Target, an anti-sigma factor antagonist from Bacillota: MENKIEYKILDDKIIVYFYGELSCSNVVKYRSLLNSILDKGNGSVYFDFSHTSFIDSSGIGLVLGRYNQLVNDHRKLFLANLTKTSYKVFELSGMFELMDYVEGVKE

Starting binder, a nanobody (VHH) of 120 residues: EVQLVESGGGLVQPGRSLTLSCAASGFTFEGSIFGWYRQAPGKQRELVAAIDDELSFVIDSVRGRFTISRDNAKNSIYLQMNSLRPEDTALYYCARMERVRYRGKLRHYWGQGTQVTVSS

Folding the sequences together gives this model.
Amino acid sequence: MENKIEYKILDDKIIVYFYGELSCSNVVKYRSLLNSILDKGNGSVYFDFSHTSFIDSSGIGLVLGRYNQLVNDHRKLFLANLTKTSYKVFELSGMFELMDYVEGVKE
Amino acid sequence: EVQLVESGGGLVQPGRSLTLSCAASGFTFEGSIFGWYRQAPGKQRELVAAIDDELSFVIDSVRGRFTISRDNAKNSIYLQMNSLRPEDTALYYCARMERVRYRGKLRHYWGQGTQVTVSS
Repeated sequence: MENKIEYKILDDKIIVYFYGELSCSNVVKYRSLLNSILDKGNGSVYFDFSHTSFIDSSGIGLVLGRYNQLVNDHRKLFLANLTKTSYKVFELSGMFELMDYVEGVKE
Repeated sequence: EVQLVESGGGLVQPGRSLTLSCAASGFTFEGSIFGWYRQAPGKQRELVAAIDDELSFVIDSVRGRFTISRDNAKNSIYLQMNSLRPEDTALYYCARMERVRYRGKLRHYWGQGTQVTVSS
């Protein structure tokens, strides 16, 4: 599976889809790309992980950095569609203390 | 009563190692989630590492240097800290974490903390 980001801008939300791995190999590149995507709207942001095969501590760091950016803009970040293993990584890392998990983000 | 007693802190030179221990009692140890947190002066308490029965996680700033482990037979949790740096200086807390019904959130039970100071 190719590592990539796709996104959709809907009425008052942005949905970002992460494909493949979210790890040290791509977080630097993804930081710039996400900054551009998030500036395309002012609403809540949803990160969809349904196609995400692997997340490490660098990936968690990327998500946390975007959370802090959005909080500064008074916007919310939601996490969606985590695999069982990825869910545990977010749970252990404490991310659910900051941002909500939702089941099924549909367009 | 949930009790968590940390030990193993101290004053060490940069580049050295310490092993922190946390003795746990008052609850069923198996199935629990545990973590190590630290709080430097004037800063908020932050997660350092966490472990459940299957997985462990460490924050990016300590990856490759710190390892969390557990020994179910001794009801104990450990943090192996290698290549210590002055910025690792903090009060280190052991925590038991319990899943609440929804949202993936965790309720925390805290130990008293053990001081780690990394200085020349």

The site centres on a helical stretch of the target that carries Tyr87, Lys88, Val89, Glu91, Leu92 and Ser93, with Glu97 further along the chain. Target Asp56, Ser57, Ser58 and Ile60 form an adjoining patch. In the starting binder, CDR2 covers target Lys88 and Leu92, CDR3 reaches target Tyr87, Glu91 and Glu97, and framework residues Asp60 and Arg63 make polar contacts with the adjoining patch. Numbering runs sequentially along each chain and follows no antibody scheme.

All structures and outcomes described here are computed, not measured. Each round alters the working design, meaning the best one so far, and is compared with it.

## Round 1: R99K

R99K, in CDR3, gives a predicted loss. Binder Arg99 lies against target Glu91 and forms a salt bridge with it, whereas lysine only grazes that residue. Both side chains are positive, so the longer reach and broad guanidinium group of arginine probably matter as well as the charge. Arg99 stays.

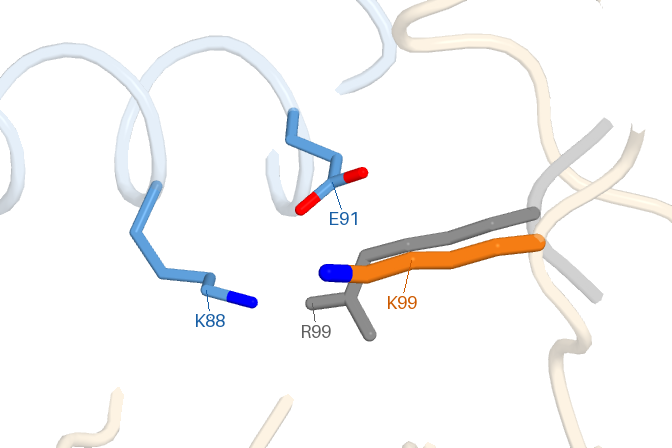
R99K near target Lys88 and Glu91, with the old side chain in gray, the new one in orange and target residues in blue. Each close-up shows one of several predicted models, with close polar atoms joined by dashes; a bond that most other predictions lack is treated as absent in the text.

## Round 2: M97R

The CDR3 change M97R leaves the prediction about level. Binder Met97 has no consistent contact with the target, while arginine hydrogen-bonds to the backbone of target Glu91 and Leu92 and rests on Leu92. Binder Asp60 also settles against target Ser58, but binder Arg99 now lies near the similarly charged target Lys88. Repulsion or the cost of desolvating arginine may offset the new bonds. The change is not kept.

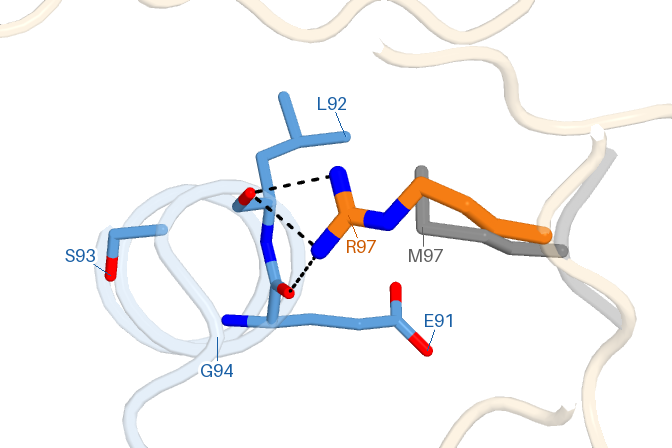
M97R with target Glu91, Leu92, Ser93 and Gly94.

## Round 3: L55F

A predicted loss follows L55F in CDR2. Binder Leu55 contacts target Lys88, and phenylalanine extends this to Thr85, Val89 and Leu92. However, binder Phe57 loses its contact with target Leu92, and hydrogen bonds from binder Asp60 to target Ser57 and from binder Arg63 to target Ser58 disappear. The rigid ring seems to make room for itself at the expense of the surrounding interface, and it is rejected.

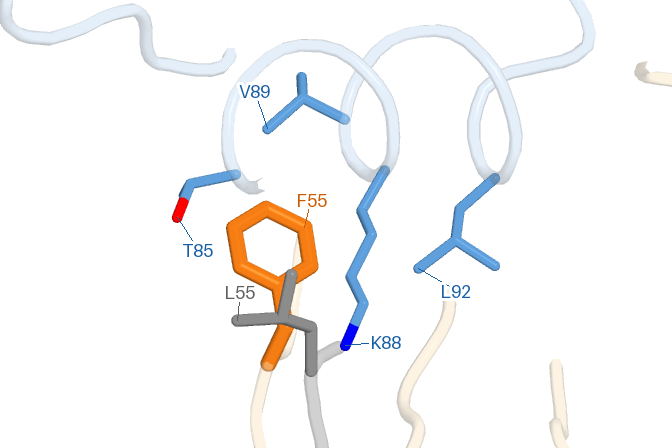
L55F with target Thr85, Lys88, Val89 and Leu92.

## Round 4: S56T

S56T, in CDR2, is predicted to make little difference. Binder Ser56 only brushes target Leu92, and threonine holds no lasting contact. The neighbouring binder Leu55 picks up target Val89 and Leu92, without evident net benefit. The working design keeps serine.

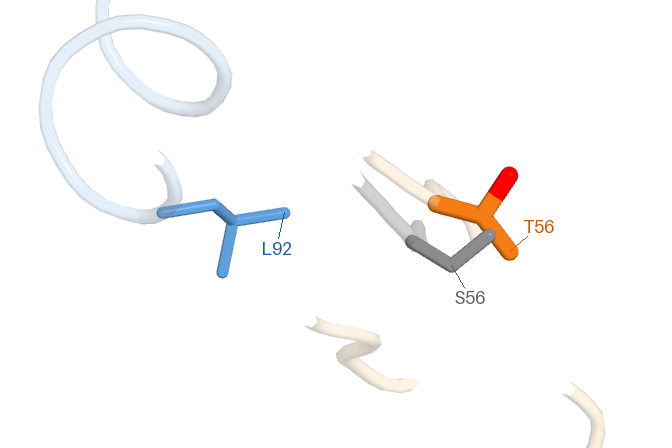
S56T beside target Leu92.

## Round 5: L55M

With L55M, CDR2 yields a predicted gain. Methionine keeps the contact that leucine makes with target Lys88 and adds target Leu92. Its flexible, unbranched side chain plausibly reaches this nonpolar surface without the disruption seen with phenylalanine. Met55 enters the working design.

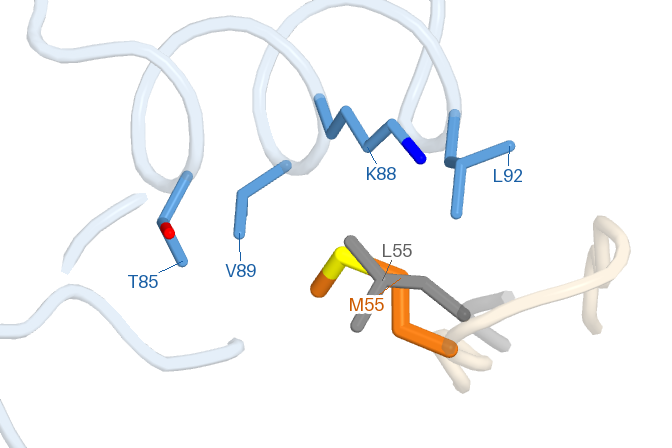
L55M with target Thr85, Lys88, Val89 and Leu92.

## Round 6: L106H

L106H in CDR3 produces a large predicted loss. Binder Leu106 leans on target Glu91 and hydrogen-bonds through its backbone to target Glu97. Histidine makes a hydrogen bond to Glu97 but gives up Glu91. Binder Lys105 also loses its bond to the backbone of target Phe96, while binder Arg103 gains contact with target Asp100. In this setting the loop appears to shift unfavourably, and the change is set aside.

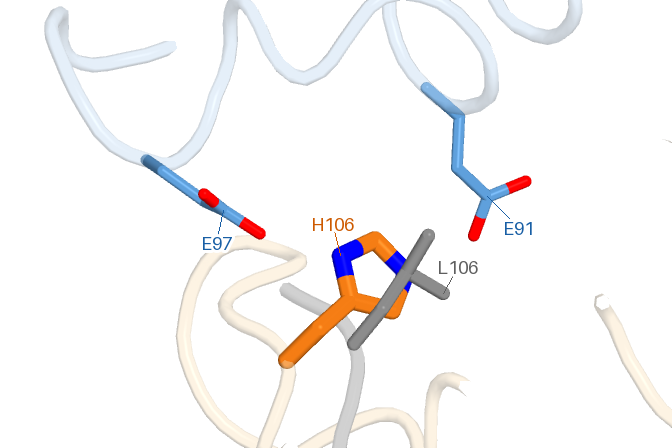
L106H with target Glu91 and Glu97.

## Round 7: F57I

The result of F57I, in CDR2, is a predicted loss. Binder Phe57 spans both parts of the site, touching target Ser57, Ile60, Val89, Leu92 and Ser93. Isoleucine retains only Leu92, which suggests that the breadth of the aromatic ring is needed along with its hydrophobicity. Phe57 is retained.

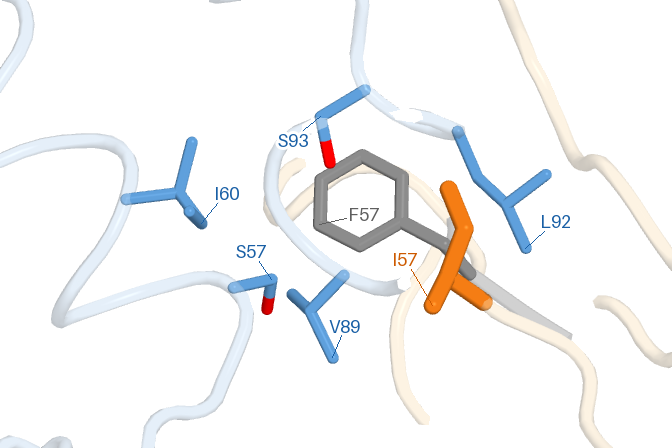
F57I with target Ser57, Ile60, Val89, Leu92 and Ser93.

## Round 8: S56M

S56M in CDR2 brings a predicted loss. The glancing contact of binder Ser56 with target Leu92 goes, and methionine finds no stable partner. Threonine loses the same contact without penalty, so the contacts do not explain this result. Serine remains.

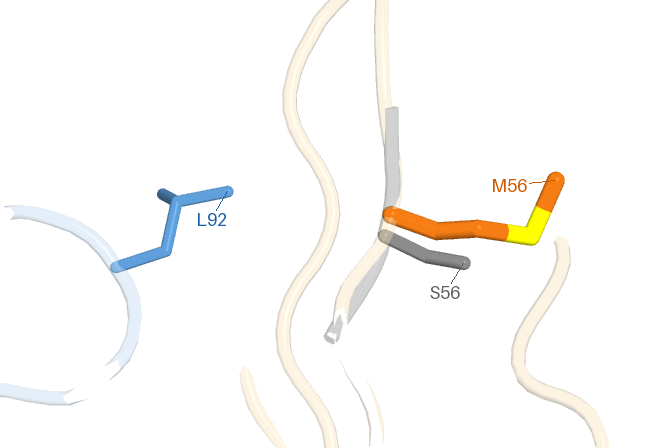
S56M beside target Leu92.

## Round 9: A50R

The CDR2 change A50R registers as a predicted loss. Like binder Ala50, arginine sits on target Leu92, and it adds a hydrogen bond to the backbone of target Glu91 and a salt bridge with target Glu97. Binder Ile33 and Tyr37 also gain contacts with these glutamates. Yet binder Phe57 comes away from target Ser57, Ile60 and Val89. The lost packing probably outweighs the added polar bonds, and alanine is kept.

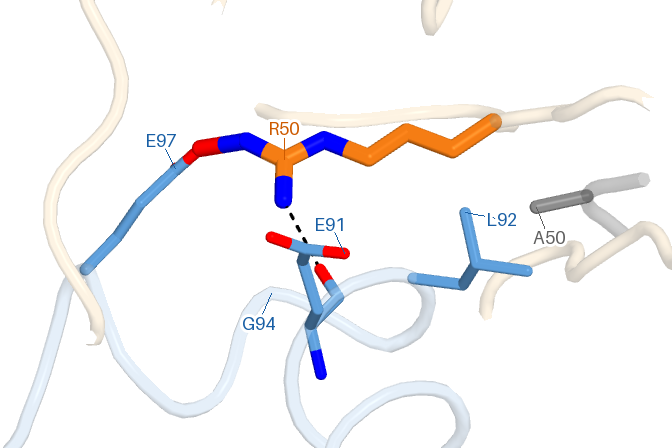
A50R with target Glu91, Leu92, Gly94 and Glu97.

## Round 10: G104H

G104H, in CDR3, gives a predicted gain. Binder Gly104 offers only a backbone hydrogen bond to target Tyr87. Histidine also bonds to Tyr87 and lays its ring against target Tyr87, Phe96 and Tyr101. Next to it, binder Lys105 trades its bond to the backbone of target Phe96 for contact with target Glu97. Engaging the aromatic cluster is the likely benefit, and His104 is carried forward.

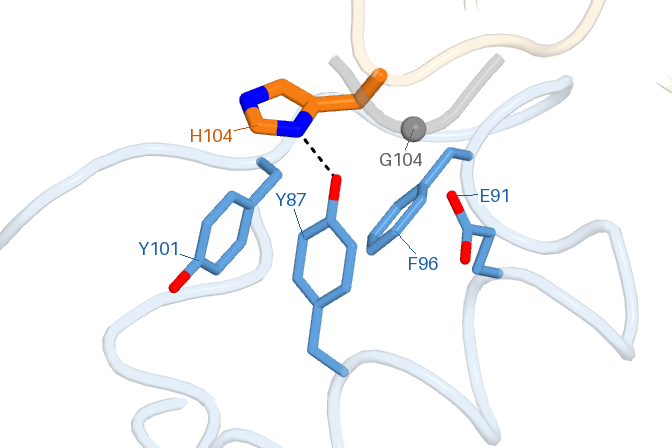
G104H with target Tyr87, Glu91, Phe96 and Tyr101.

## Round 11: D52V, S56Y and R99N

Together, D52V and S56Y in CDR2 and R99N in CDR3 cause a large predicted loss. The variant cannot be placed reliably on the target, so its contacts are unknown. In the working design, binder Asp52 and Arg99 form salt bridges with target Lys88 and Glu91, respectively, and binder Ser56 skims target Leu92. Removing both charges is a plausible cause, but the bulky tyrosine may contribute, and the effects cannot be separated. None is adopted.

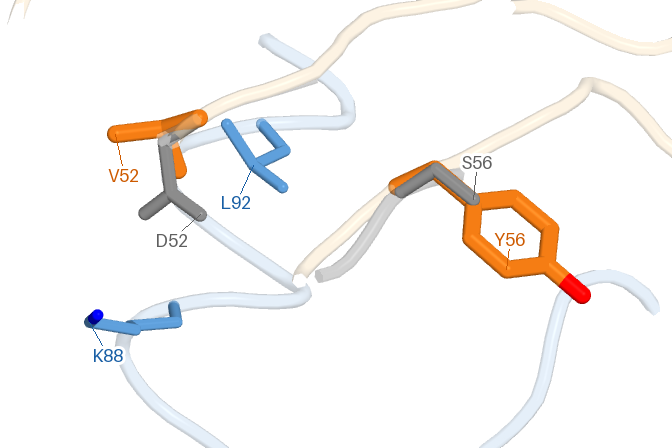
D52V and S56Y near target Lys88 and Leu92, with the variant laid onto the pose of the earlier design.

## Round 12: M97R

Repeated on a binder that now carries Met55 and His104, M97R is roughly neutral in prediction. Where methionine has no regular partner, arginine again bonds to the backbone of target Glu91 and Leu92 and touches Leu92. Binder Asp52 now sits near target Glu91, another negative charge, and binder Phe57 loses target Val89. These effects may cancel, and the working design is unchanged.

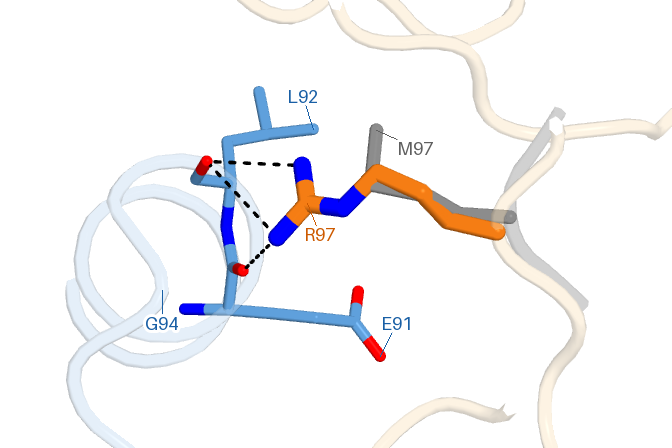
M97R with target Glu91, Leu92 and Gly94.

## Round 13: F34M, M97R and L106H

Combining F34M in CDR1 with M97R and L106H in CDR3 results in a predicted gain. Binder position 34 has no persistent target contact before or after, and binder Arg97 engages target Glu91 and Leu92 as in earlier rounds. Unlike in round 6, binder His106 preserves both the packing on target Glu91 and the backbone bond to target Glu97, and it adds a hydrogen bond to Glu91. Binder Ile33 and His108 gain target Glu91 and Glu97, respectively, while binder Lys105 leaves target Phe96.

The value of His106 thus seems to depend on its surroundings, which now include binder Met34, Arg97 and His104. No single change can be credited, and all three join the working design.

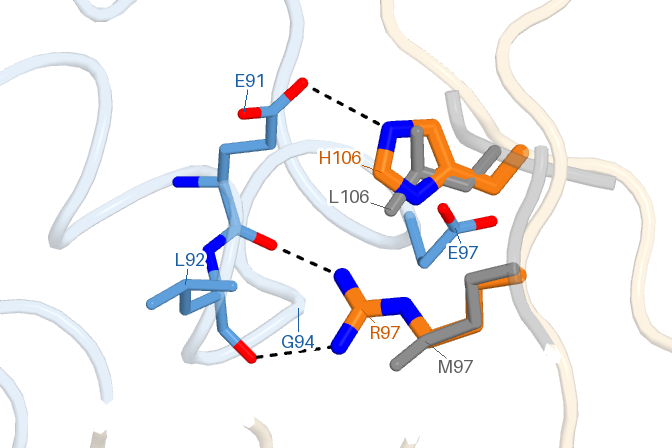
L106H and M97R with target Glu91, Leu92, Gly94 and Glu97.

## Round 14: A50V

A large predicted loss accompanies A50V in CDR2. Valine touches target Leu92 just as alanine does, and only the contact of binder Ile33 with target Glu91 disappears, which hardly explains the size of the effect. Taken with A50R, it suggests that there is little room at this position. Ala50 stays.

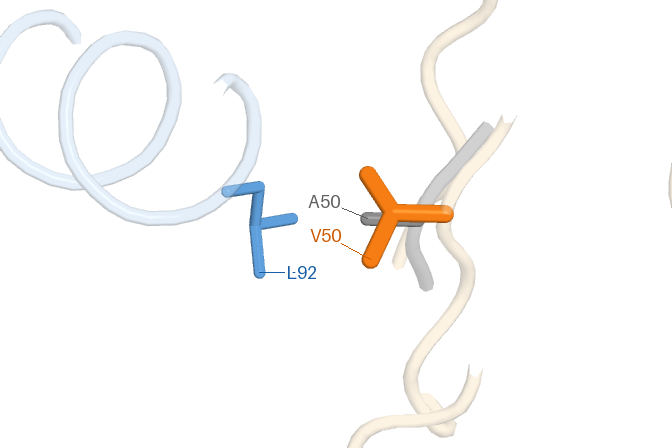
A50V beside target Leu92.

## Round 15: K105L

K105L in CDR3 leads to a predicted loss. Both lysine and leucine rest against target Glu97, but binder His108 no longer does so. That missing contact, or the removal of a positive charge near the glutamate, may be responsible. Lysine is retained.

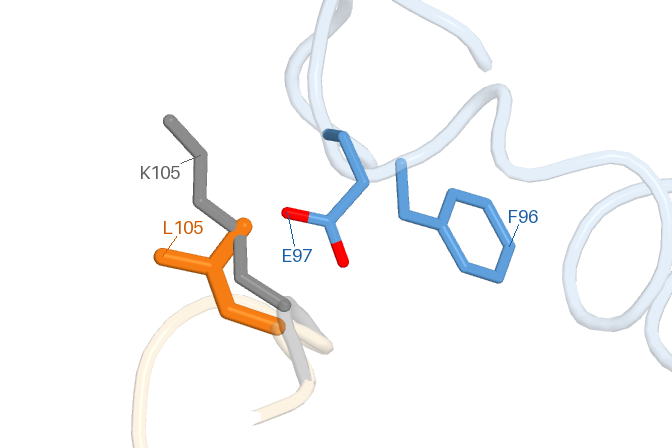
K105L with target Phe96 and Glu97.

## Round 16: V58Y

For V58Y, in CDR2, the predicted loss is large. Valine and tyrosine each make only marginal contact with target Ser57, so the interface contacts offer no explanation. The larger ring might disturb the binder itself next to its Phe57. The change is discarded.

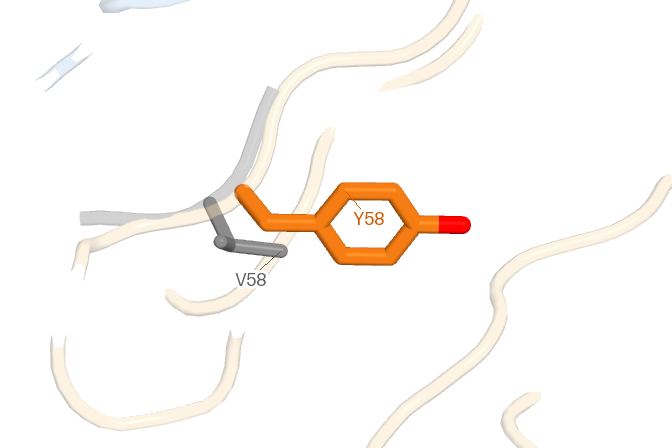
V58Y, with no target residue close enough to be drawn.

## The final design

The best design overall is the one from round 13. It carries F34M, L55M, M97R, G104H and L106H, has a confidently modelled interface, and represents a large predicted gain over the start.

Final sequence: EVQLVESGGGLVQPGRSLTLSCAASGFTFEGSIMGWYRQAPGKQRELVAAIDDEMSFVIDSVRGRFTISRDNAKNSIYLQMNSLRPEDTALYYCARRERVRYRHKHRHYWGQGTQVTVSS

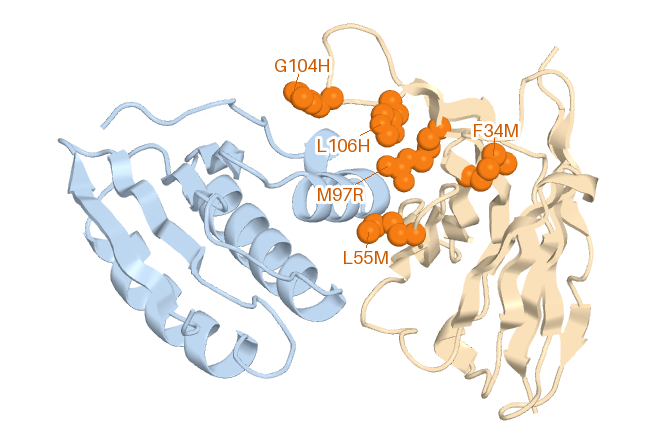
The whole final complex, with the target in pale blue, the binder in pale orange and side chains that differ from the start as orange spheres.

## What the target wants from a binder

The predictions favour a closely fitted nonpolar centre around target Leu92. On the binder, this means a broad aromatic ring at 57, a flexible methionine at 55 and a small alanine at 50. Complementary charges flank it, with binder Asp52 and Glu54 facing target Lys88 and binder Arg99 facing target Glu91. In the framework, Leu47 touches target Ser93, Asp60 and Arg63 bond to target Ser57 and Ser58, and Arg63 pairs with target Asp56, although no round varies these positions.

In CDR3, the predictions favour histidine at 104 against target Tyr87, Phe96 and Tyr101, and lysine at 105 beside target Glu97. Binder Arg97 and His106 add hydrogen bonds around target Glu91, but they are favoured only as part of a set with Met34.

The changes to avoid in the binder are larger side chains at 50 or 58, phenylalanine at 55, methionine at 56, isoleucine at 57, leucine at 105, and replacement of Arg99, even by lysine. Extra contacts alone do not ensure a predicted gain, especially when they come at the cost of the packing made by binder Phe57.